The target was an HD domain-containing protein from an Actinomycetota bacterium, possibly a single domain of a longer chain. Its site was a largely helical surface on which hydrophobic side chains lay beside charged ones, and the binder was a nanobody of 124 residues.

Target sequence: MLKKVQHLYRRWKAMGEGLGTVVPDDVAMTKGLLSDAEFGLWRAMSSADQVHSLQVLHIFEQLVPDATRDEKSAALLHDVAKAISPMSRMARSVATIGSFRRERWRWYRQHEVMAVEVLQRVGSSQRTIELVRRSAQDVVALRLYEADDSV

Starting nanobody sequence: DVQLVESGGGLVQPGGSLRLSCAYSGSLSRISILDWYRQAPGKERELVAGILYIGGDYADSTNYADSVKGRFTISRDSAKNTVYLQMNSLKPEDTAVYYCNARVFTRGGAYDYWGQGTQVTVSS

Structure prediction before any mutation:
């Protein structure tokens, strides 16, 4: 109960903070970090998802100060498939609480497949792709997943 | 459903040019893949050129098979719901049926749509 409530509260807080704007310095940094094609994907994400991706990157850089460009790109692009197939903020919260494992697993599997296909087409590195699909289990990958889970 | 109709194929001499068109009905998702494939007699269907469609004012991402790079250009006109394949410096080995494919990413999954194809013949 406490862990689920804390998760829902963080989601509500992020949704409220996601009403903020991405500042010009963040856009310039993102454009310099991502390839042109990857930047196009990031700019296709909602304002809230862009803010979220920057928050994840910020935390990740604190946890892993020497993260590579490909690893930082994964932080920015980890939710790209959610921009393709959006869920309401309320539906996302229910999905994390519910006991509908089969439907939730199907949604996550389809979401992962779409992200991988799109990232492959824009020429993202193997490292970026494996981090977005959460298939890597090295220490840096685990720190990225921790950063995503904290936002 | 998305429906795809290819046109613009025909007979052309080596060194010539053709422009293929693929008209698609319906709305693509915000991010979709639009590809040209070709199949020569007795061979498997192969990717020729592709475009990752990113809706809005953002630039699309294109890719090409090595055999056509520098000679073929894929483009789209979203106002006309049409993808083009400009084929220059055509060679006899470009002879094939050319197919348009759309891969649309939706909440329910990824869906492929195929046209019926258009014949391109490069011969003197």
């Amino acid at each position: 109960m406490l862990k689920k409530v804390q998760h829902l509260y963080r989601r509500w807080k992020a949704m409220g903070e996601g009403l903020g704007t991405v500042v010009p310095d963040d856009v310039a940094m993102t454009k310099g970090l991502l390839s042109d094609a990857e930047f196009g994907l990031w700019r296709a994400m909602s304002s809230a998802d862009q803010v979220h991706s920057l928050q994840v990157l910020h935390i990740f850089e604190q946890l892993v100060p020497d993260a590579t460009r490909d690893e930082k790109s994964a932080a920015l692009l980890h939710d790209v498939a959610k921009a393709i197939s959006p869920m309401s903020r309320m539906a996302r919260s229910v999905a994390t609480i519910g006991s509908f494992r089969r439907e939730r697993w199907r949604w996550y599997r389809q979401h992962e497949v779409m992200a991988v296909e799109v990232l492959q087409r824009v020429g993202s590195s193997q490292r970026t792709i494996e981090l977005v699909r959460r298939s890597a289990q090295d220490v840096v990958a685990l720190r990225l997943y921790e950063a995503d889970d904290s936002v | 459903d998305v429906q795809l109709v290819e046109s613009g194929g025909g007979l052309v001499q080596p060194g010539g040019s053709l422009r293929l068109s693929c008209a698609y009905s319906g709305s693509l998702s915000r991010i979709s893949i639009l590809d040209w494939y070709r199949q020569a007699p007795g061979k498997e269907r192969e990717l020729v050129a592709g475009i990752l469609y990113i809706g809005g004012d953002y630039a699309d991402s294109t890719n090409y098979a090595d055999s056509v790079k520098g000679r073929f250009t894929i483009s789209r006109d979203s106002a006309k719901n049409t993808v083009y394949l400009q084929m220059n410096s055509l060679k006899p080995e470009d002879t094939a049926v050319y197919y348009c494919n759309a891969r649309v990413f939706t909440r329910g999954g990824a869906y492929d749509y195929w046209g019926q194809g258009t014949q391109v013949t490069v011969s003197s």

Residues were numbered sequentially along each chain, without an antibody numbering scheme. All structures, and all verdicts on whether binding rose, fell or held, were computed rather than measured. Each step edited the reference, meaning the best design up to that point.

The first step, Y58H/R103G/F105L, altered CDR2 and CDR3. Binder Y58 had lain against target R43 and hydrogen-bonded to its backbone, R103 had formed a salt bridge with target E117, and F105 had packed against target I84, M114 and V118. The model suggested that these edits hindered recognition of the target, and they were dropped. In a shifted pose, H58 only grazed R43, the salt bridge was gone, and L105 no longer reached V118. Any of these losses could have contributed.

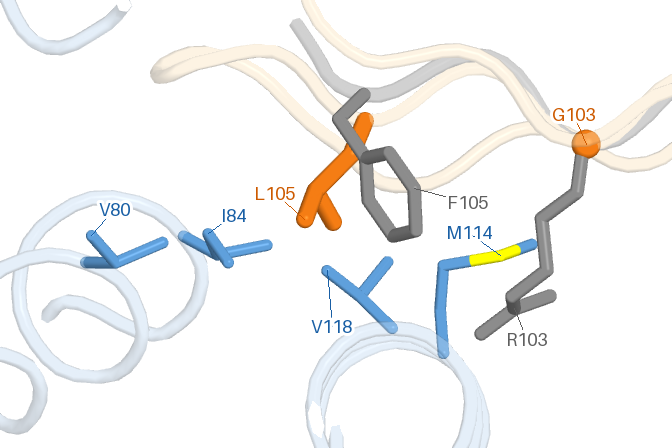
F105L and R103G near target I84, M114 and V118, with the old binder laid onto the new pose, old side chains gray, new ones orange and target residues blue. Only one of the repeated predictions is pictured each time, with dashes for its possible hydrogen bonds; some don't hold up in repeat predictions, and the text doesn't count them.

In G50L/G108S/A110P, binder G50 had brushed target R121, the backbone of G108 had hydrogen-bonded to target Q110, and A110 had made no steady contact. After these edits, the binder showed a large predicted loss in affinity and was discarded. It could not be placed reliably on the target. Replacing glycines and adding proline both restrict a backbone, which may have disfavored the shape needed for binding.

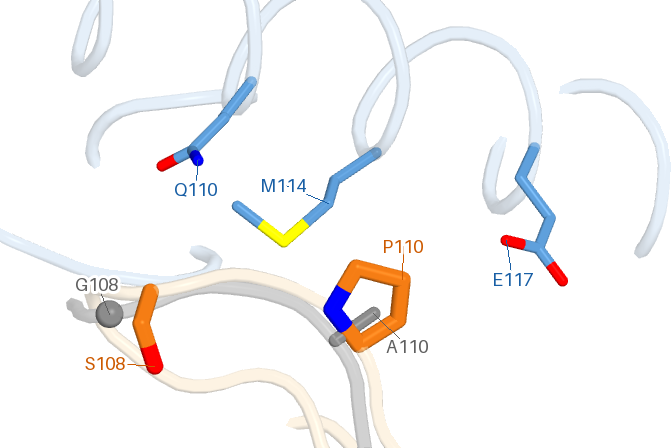
A110P and G108S beside target Q110, M114 and E117.

Next came L52I/Y58N/R103T. Binder L52 had lightly touched target L41, V118 and V122, while Y58 and R103 had engaged target R43 and E117. The edits greatly weakened computed binding and were not kept. No dependable pose emerged, but threonine could not have preserved the salt bridge, and this second loss involving Y58 and R103 suggested that at least one of them mattered.

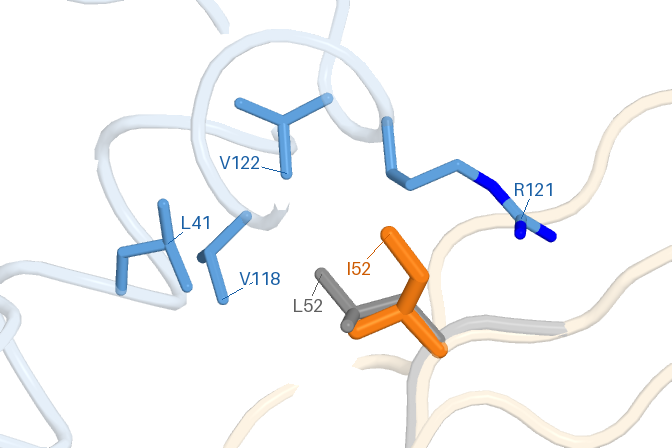
L52I near target L41, V118, R121 and V122, with the variant laid onto the earlier pose.

A59F/G108H enlarged binder A59, which had no steady partner, and G108, whose backbone had bonded to target Q110. The variant was predicted to keep roughly the affinity of the reference, which stayed in place. F59 barely reached target D36, and H108 retained the bond to Q110, as a backbone interaction need not depend on the side chain.

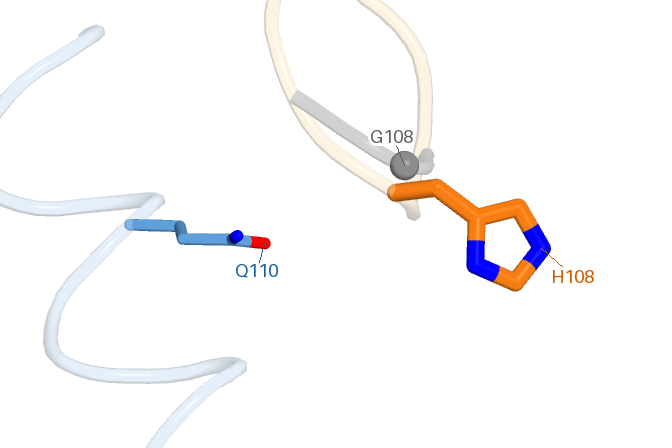
G108H beside target Q110.

A59F/R107F paired the same CDR2 edit with a change at binder R107, which had only skimmed target S85, P86, M87 and Q110. The model suggested enhanced recognition, and this variant became the reference. Binder F107 packed against target M90, A91 and W107 and made a backbone hydrogen bond to S85, while F59 settled against target D36 and A37. Binder L52 gained packing on target V122, and Y58 let go of R43. A nonpolar ring probably suited the hydrophobic patch near position 107 better than a charged arginine, although the two edits may have acted together.

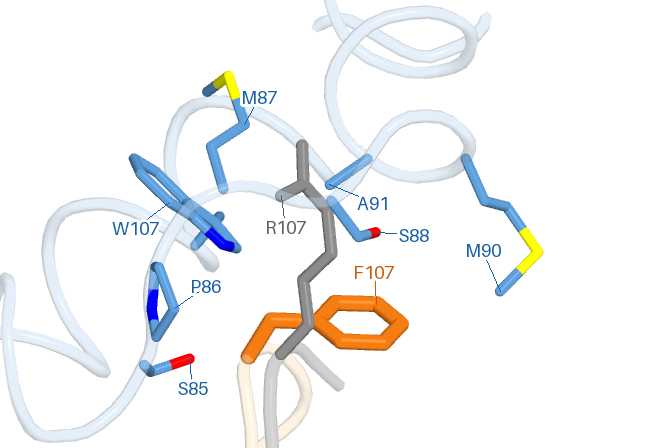
R107F among target S85, M87, M90, A91 and W107.

Y58E/T106Y changed binder Y58, now without a steady contact, and T106, whose backbone bonded to target S85. After this step, predicted affinity fell below that of the reference, and both edits were abandoned. E58 found no partner, and Y106 kept the backbone bond. Elsewhere, binder N63 gained a hydrogen bond to target R121 and L52 lost V122. The contacts offered no clear explanation.

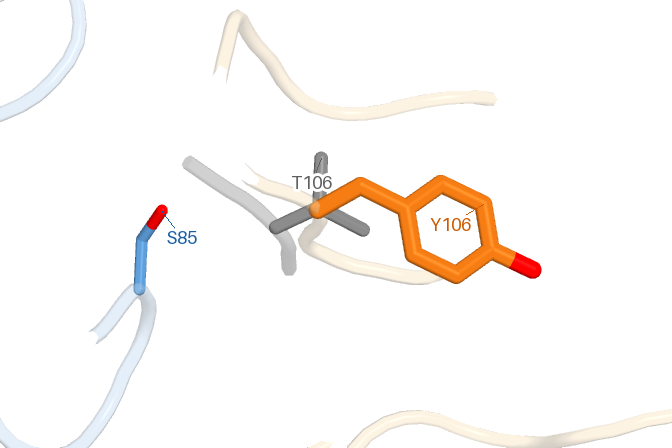
T106Y beside target S85.

In R30I/T106Y/G108H, binder R30 of CDR1 had rested on target A44 and hydrogen-bonded to its backbone, T106 had bonded to target S85, and G108 no longer had a steady partner. The edits weakened modelled binding and were set aside. The pose shifted, leaving I30, Y106 and H108 just touching target A83, M114 and Q110, respectively. An isoleucine side chain cannot donate a hydrogen bond, and losing the bonds to A44 and S85 plausibly loosened both loops.

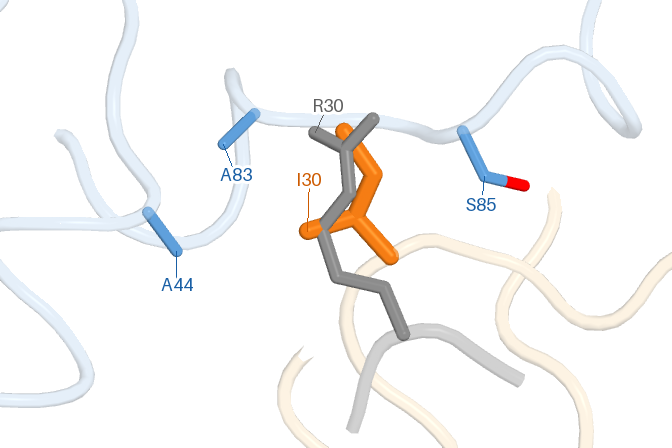
R30I near target A44, A83 and S85.

L52G/F105H/F107Y replaced three hydrophobic binder residues. L52 had packed against target R121 and V122, F105 against I84, M114, E117 and V118, and F107 against M90, A91 and W107. The variant was expected to lose a great deal of affinity and went no further. Its placement was uncertain. Removing one side chain and making two rings more polar probably sacrificed hydrophobic packing, though the separate costs were unknown.

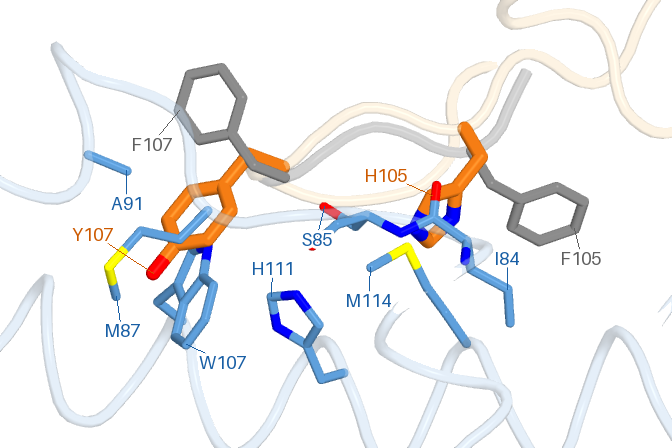
F107Y and F105H near target I84, M87, W107 and M114, with the variant laid onto the earlier pose.

I54T/F105W edited binder I54, which had lain against target G40 and L41, and F105, seated between target I84 and the helix bearing M114. The model suggested poorer recognition, so the reference was retained. Binder W105 touched the same residues as phenylalanine had, T54 kept L41 but lost G40, and L52 left target V122. The larger ring thus found no new partner, while the smaller, more polar threonine probably covered its surface less well.

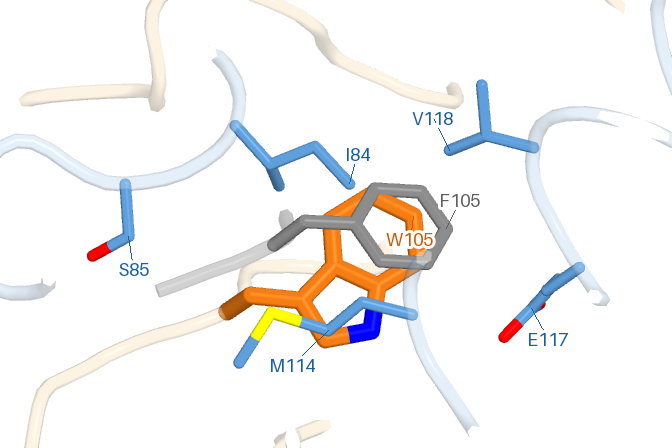
F105W among target I84, M114, E117 and V118.

L52F/F107K exchanged the binder leucine on target R121 and V122 and the ring on target M90, A91 and W107. After these edits, computed affinity dropped sharply, and neither was adopted. The model found no convincing arrangement of the complex. Lysine would have returned a charge to a nonpolar patch, and phenylalanine may have been too bulky at position 52.

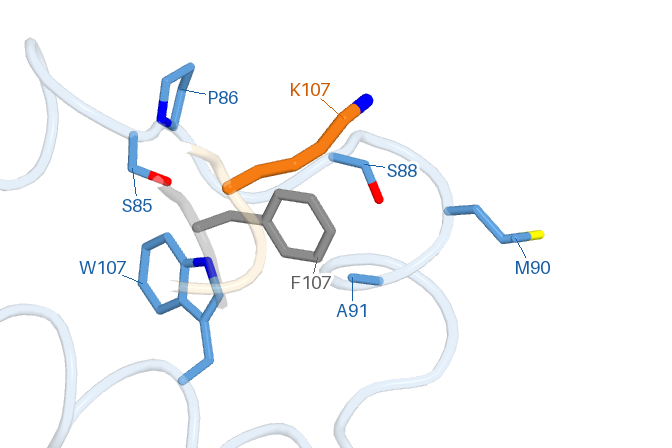
F107K near target S85, M90, A91 and W107.

I31A/F107V shortened binder I31, which had contacted target L41, A83, I84 and V118, and F107, which had reached target W107. The edits greatly weakened predicted binding and were discarded. The binder moved, with A31 retaining only I84 and V107 resting on target M87, and binder R30, L52 and I54 each lost a packing partner. Both replacements were nonpolar, suggesting that size mattered as well as hydrophobicity.

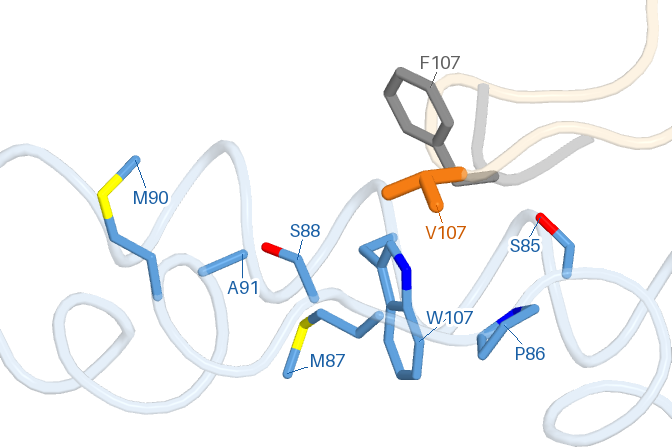
F107V near target M87, M90, A91 and W107.

I33Y/F105A enlarged binder I33, which had leaned on target R121, and removed the F105 ring from target I84, M114, E117 and V118. The variant was predicted to lose much affinity and was not carried forward. In an altered pose, Y33 spread over M114, V118 and R121 and hydrogen-bonded to the V118 backbone, while A105 kept only I84 and M114. Binder R30, L52 and R103 also lost packing. The tyrosine apparently could not make up for the missing ring, or itself pushed the binder out of position.

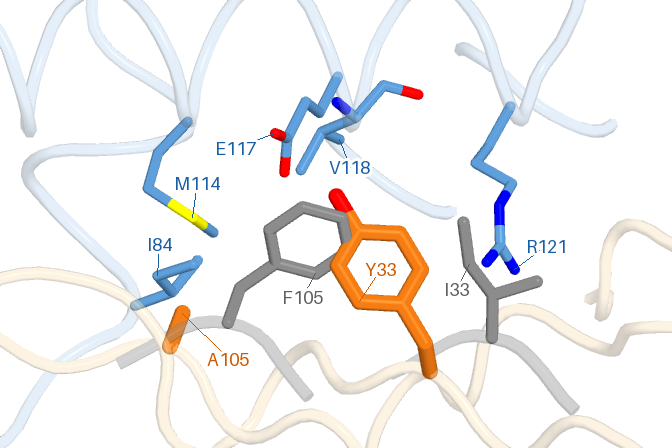
F105A and I33Y beside target I84, M114, E117, V118 and R121.

In I51Y/T106Y/G108H, binder I51 and G108 had lacked steady contacts, and T106 had made a backbone bond to target S85. The model suggested that recognition suffered, and the reference stood. Y51 grazed target R121, Y106 kept its bond, H108 bonded through its backbone to target Q110, and binder I33 gained target E117. These contacts did not explain the decline, although every variant carrying T106Y had fared worse.

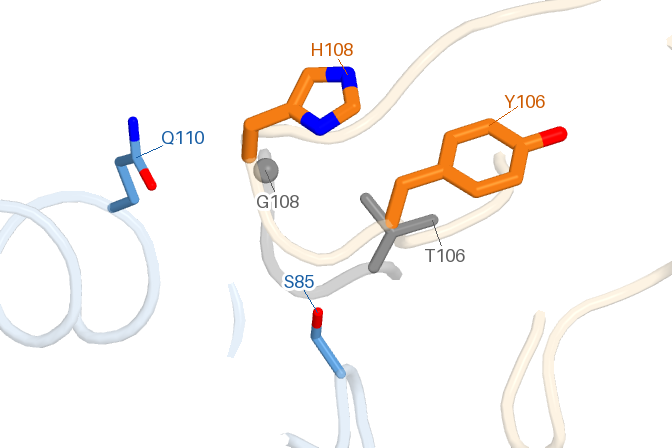
T106Y and G108H beside target S85 and Q110.

I31V/D35S/F105W changed binder I31 and F105, which had shared target I84 and V118, and D35, which had formed a salt bridge with target R121. After this step, modelled affinity lay far below that of the reference, and the edits were dropped. No pose was trustworthy. Since F105W had earlier appeared in a milder loss, removing the aspartate's charge or trimming I31 may have added to the damage.

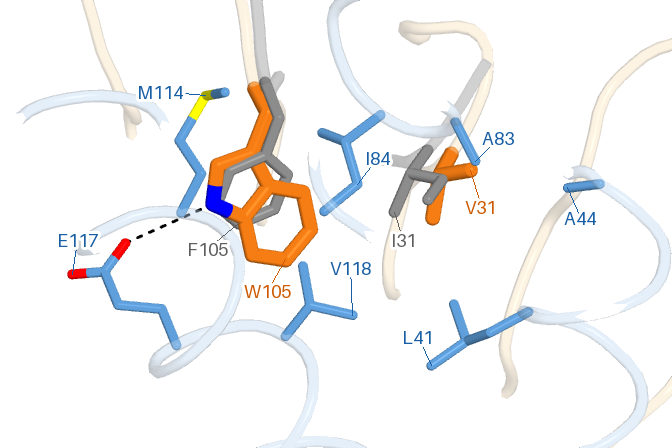
F105W and I31V near target L41, I84, M114 and V118.

R30Q/I31R/F59Y edited binder R30 on target A44, I31 among target L41, A83, I84 and V118, and F59 on target D36 and A37. The edits severely weakened computed binding and were rejected. The binder had no well-defined position. Placing a charged arginine in the hydrophobic surroundings of I31 was a plausible cause, though it was not tested alone.

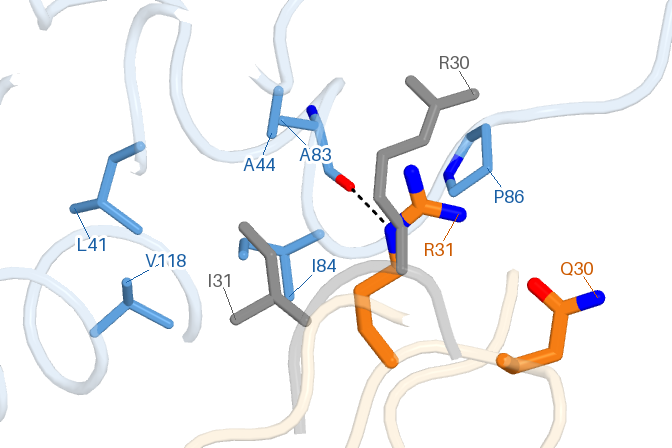
I31R and R30Q near target L41, A44, A83, I84 and V118.

L52F/F105M put a ring at binder L52, beside target R121 and V122, and a flexible chain in place of F105, beside target I84 and M114. The variant was expected to lose a large amount of affinity and was left behind. As with the earlier L52F variant, no reliable complex emerged. Crowding at position 52, loss of the flat ring at 105, or both could have been responsible.

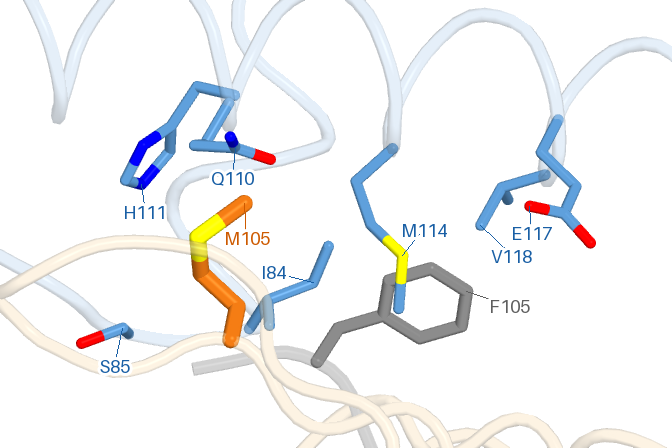
F105M among target I84, M114, E117 and V118.

In I33A/V104L/G108H, binder I33 had packed against target R121, whereas V104 and G108 had no steady partners. The model suggested improved recognition, and the variant became the reference. A33 still touched R121, L104 made no steady contact, and the H108 backbone bonded to target Q110. Binder R30 gained target P86, and F107 gained target A95 while trading its backbone bond to S85 for one to H111. These gains came despite L52 leaving target V122 and binder R103 approaching the like-charged R121. The loops may have seated better, but no single edit could be credited.

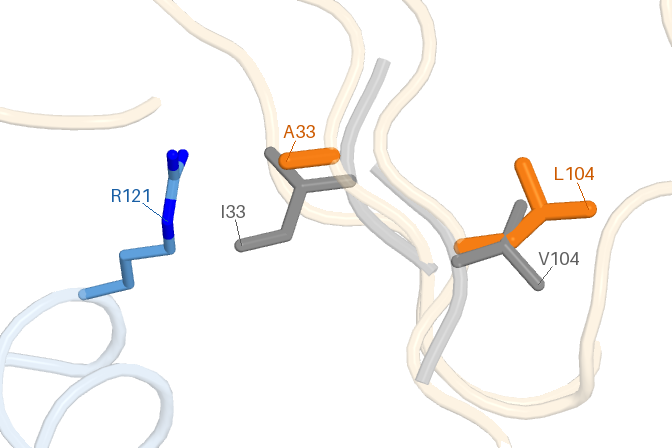
I33A and V104L, shown with target R121.

A33Q/F107T changed binder A33, on target R121, and F107, which had lain against target S85, M87, A95 and W107. After these edits, predicted affinity fell steeply, and the reference was kept. Q33 added a hydrogen bond to R121, but T107 packed only against S85. The new polar contact probably could not repay the loss of the ring's hydrophobic packing.

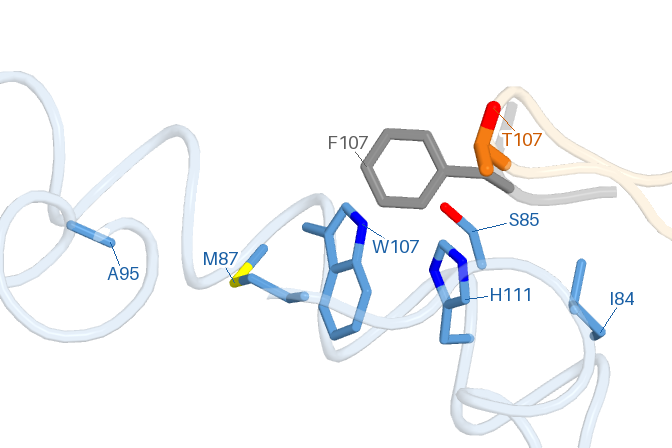
F107T near target S85, M87, A95, W107 and H111.

The best design overall carried I33A/A59F/V104L/R107F/G108H. It was predicted to bind far better than the starting nanobody, with moderate confidence in its interface.

Final nanobody sequence: DVQLVESGGGLVQPGGSLRLSCAYSGSLSRISALDWYRQAPGKERELVAGILYIGGDYFDSTNYADSVKGRFTISRDSAKNTVYLQMNSLKPEDTAVYYCNARLFTFHGAYDYWGQGTQVTVSS

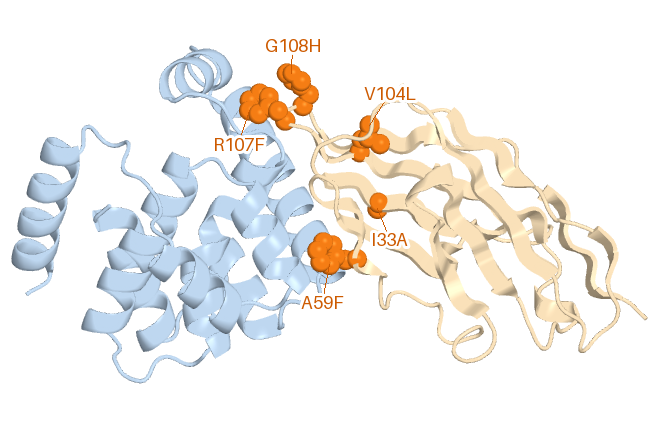
The whole final complex, with the target pale blue, the binder pale orange and side chains that differ from the start shown as orange spheres.

The predictions favored a binder built around well-fitted hydrophobic side chains: phenylalanine at 105 against target I84, M114 and V118, phenylalanine at 107 against target M87, A95 and W107, and isoleucine at 31 against target A83, I84 and V118. In CDR2 they favored L52 on target R121, I54 on G40 and L41, and F59 on D36 and A37. Polar support came from binder D35 and R103, paired with the opposite charges of target R121 and E117, and from binder R30 and H108, hydrogen-bonded to target A44 and Q110. A small alanine sufficed at binder position 33.

The predictions disfavored variants that shrank or added charge to binder positions 31 and 107, replaced L52 or F105, removed either salt bridge, or put tyrosine at 106. Because the edits always came in groups, these preferences remained inferences about individual positions.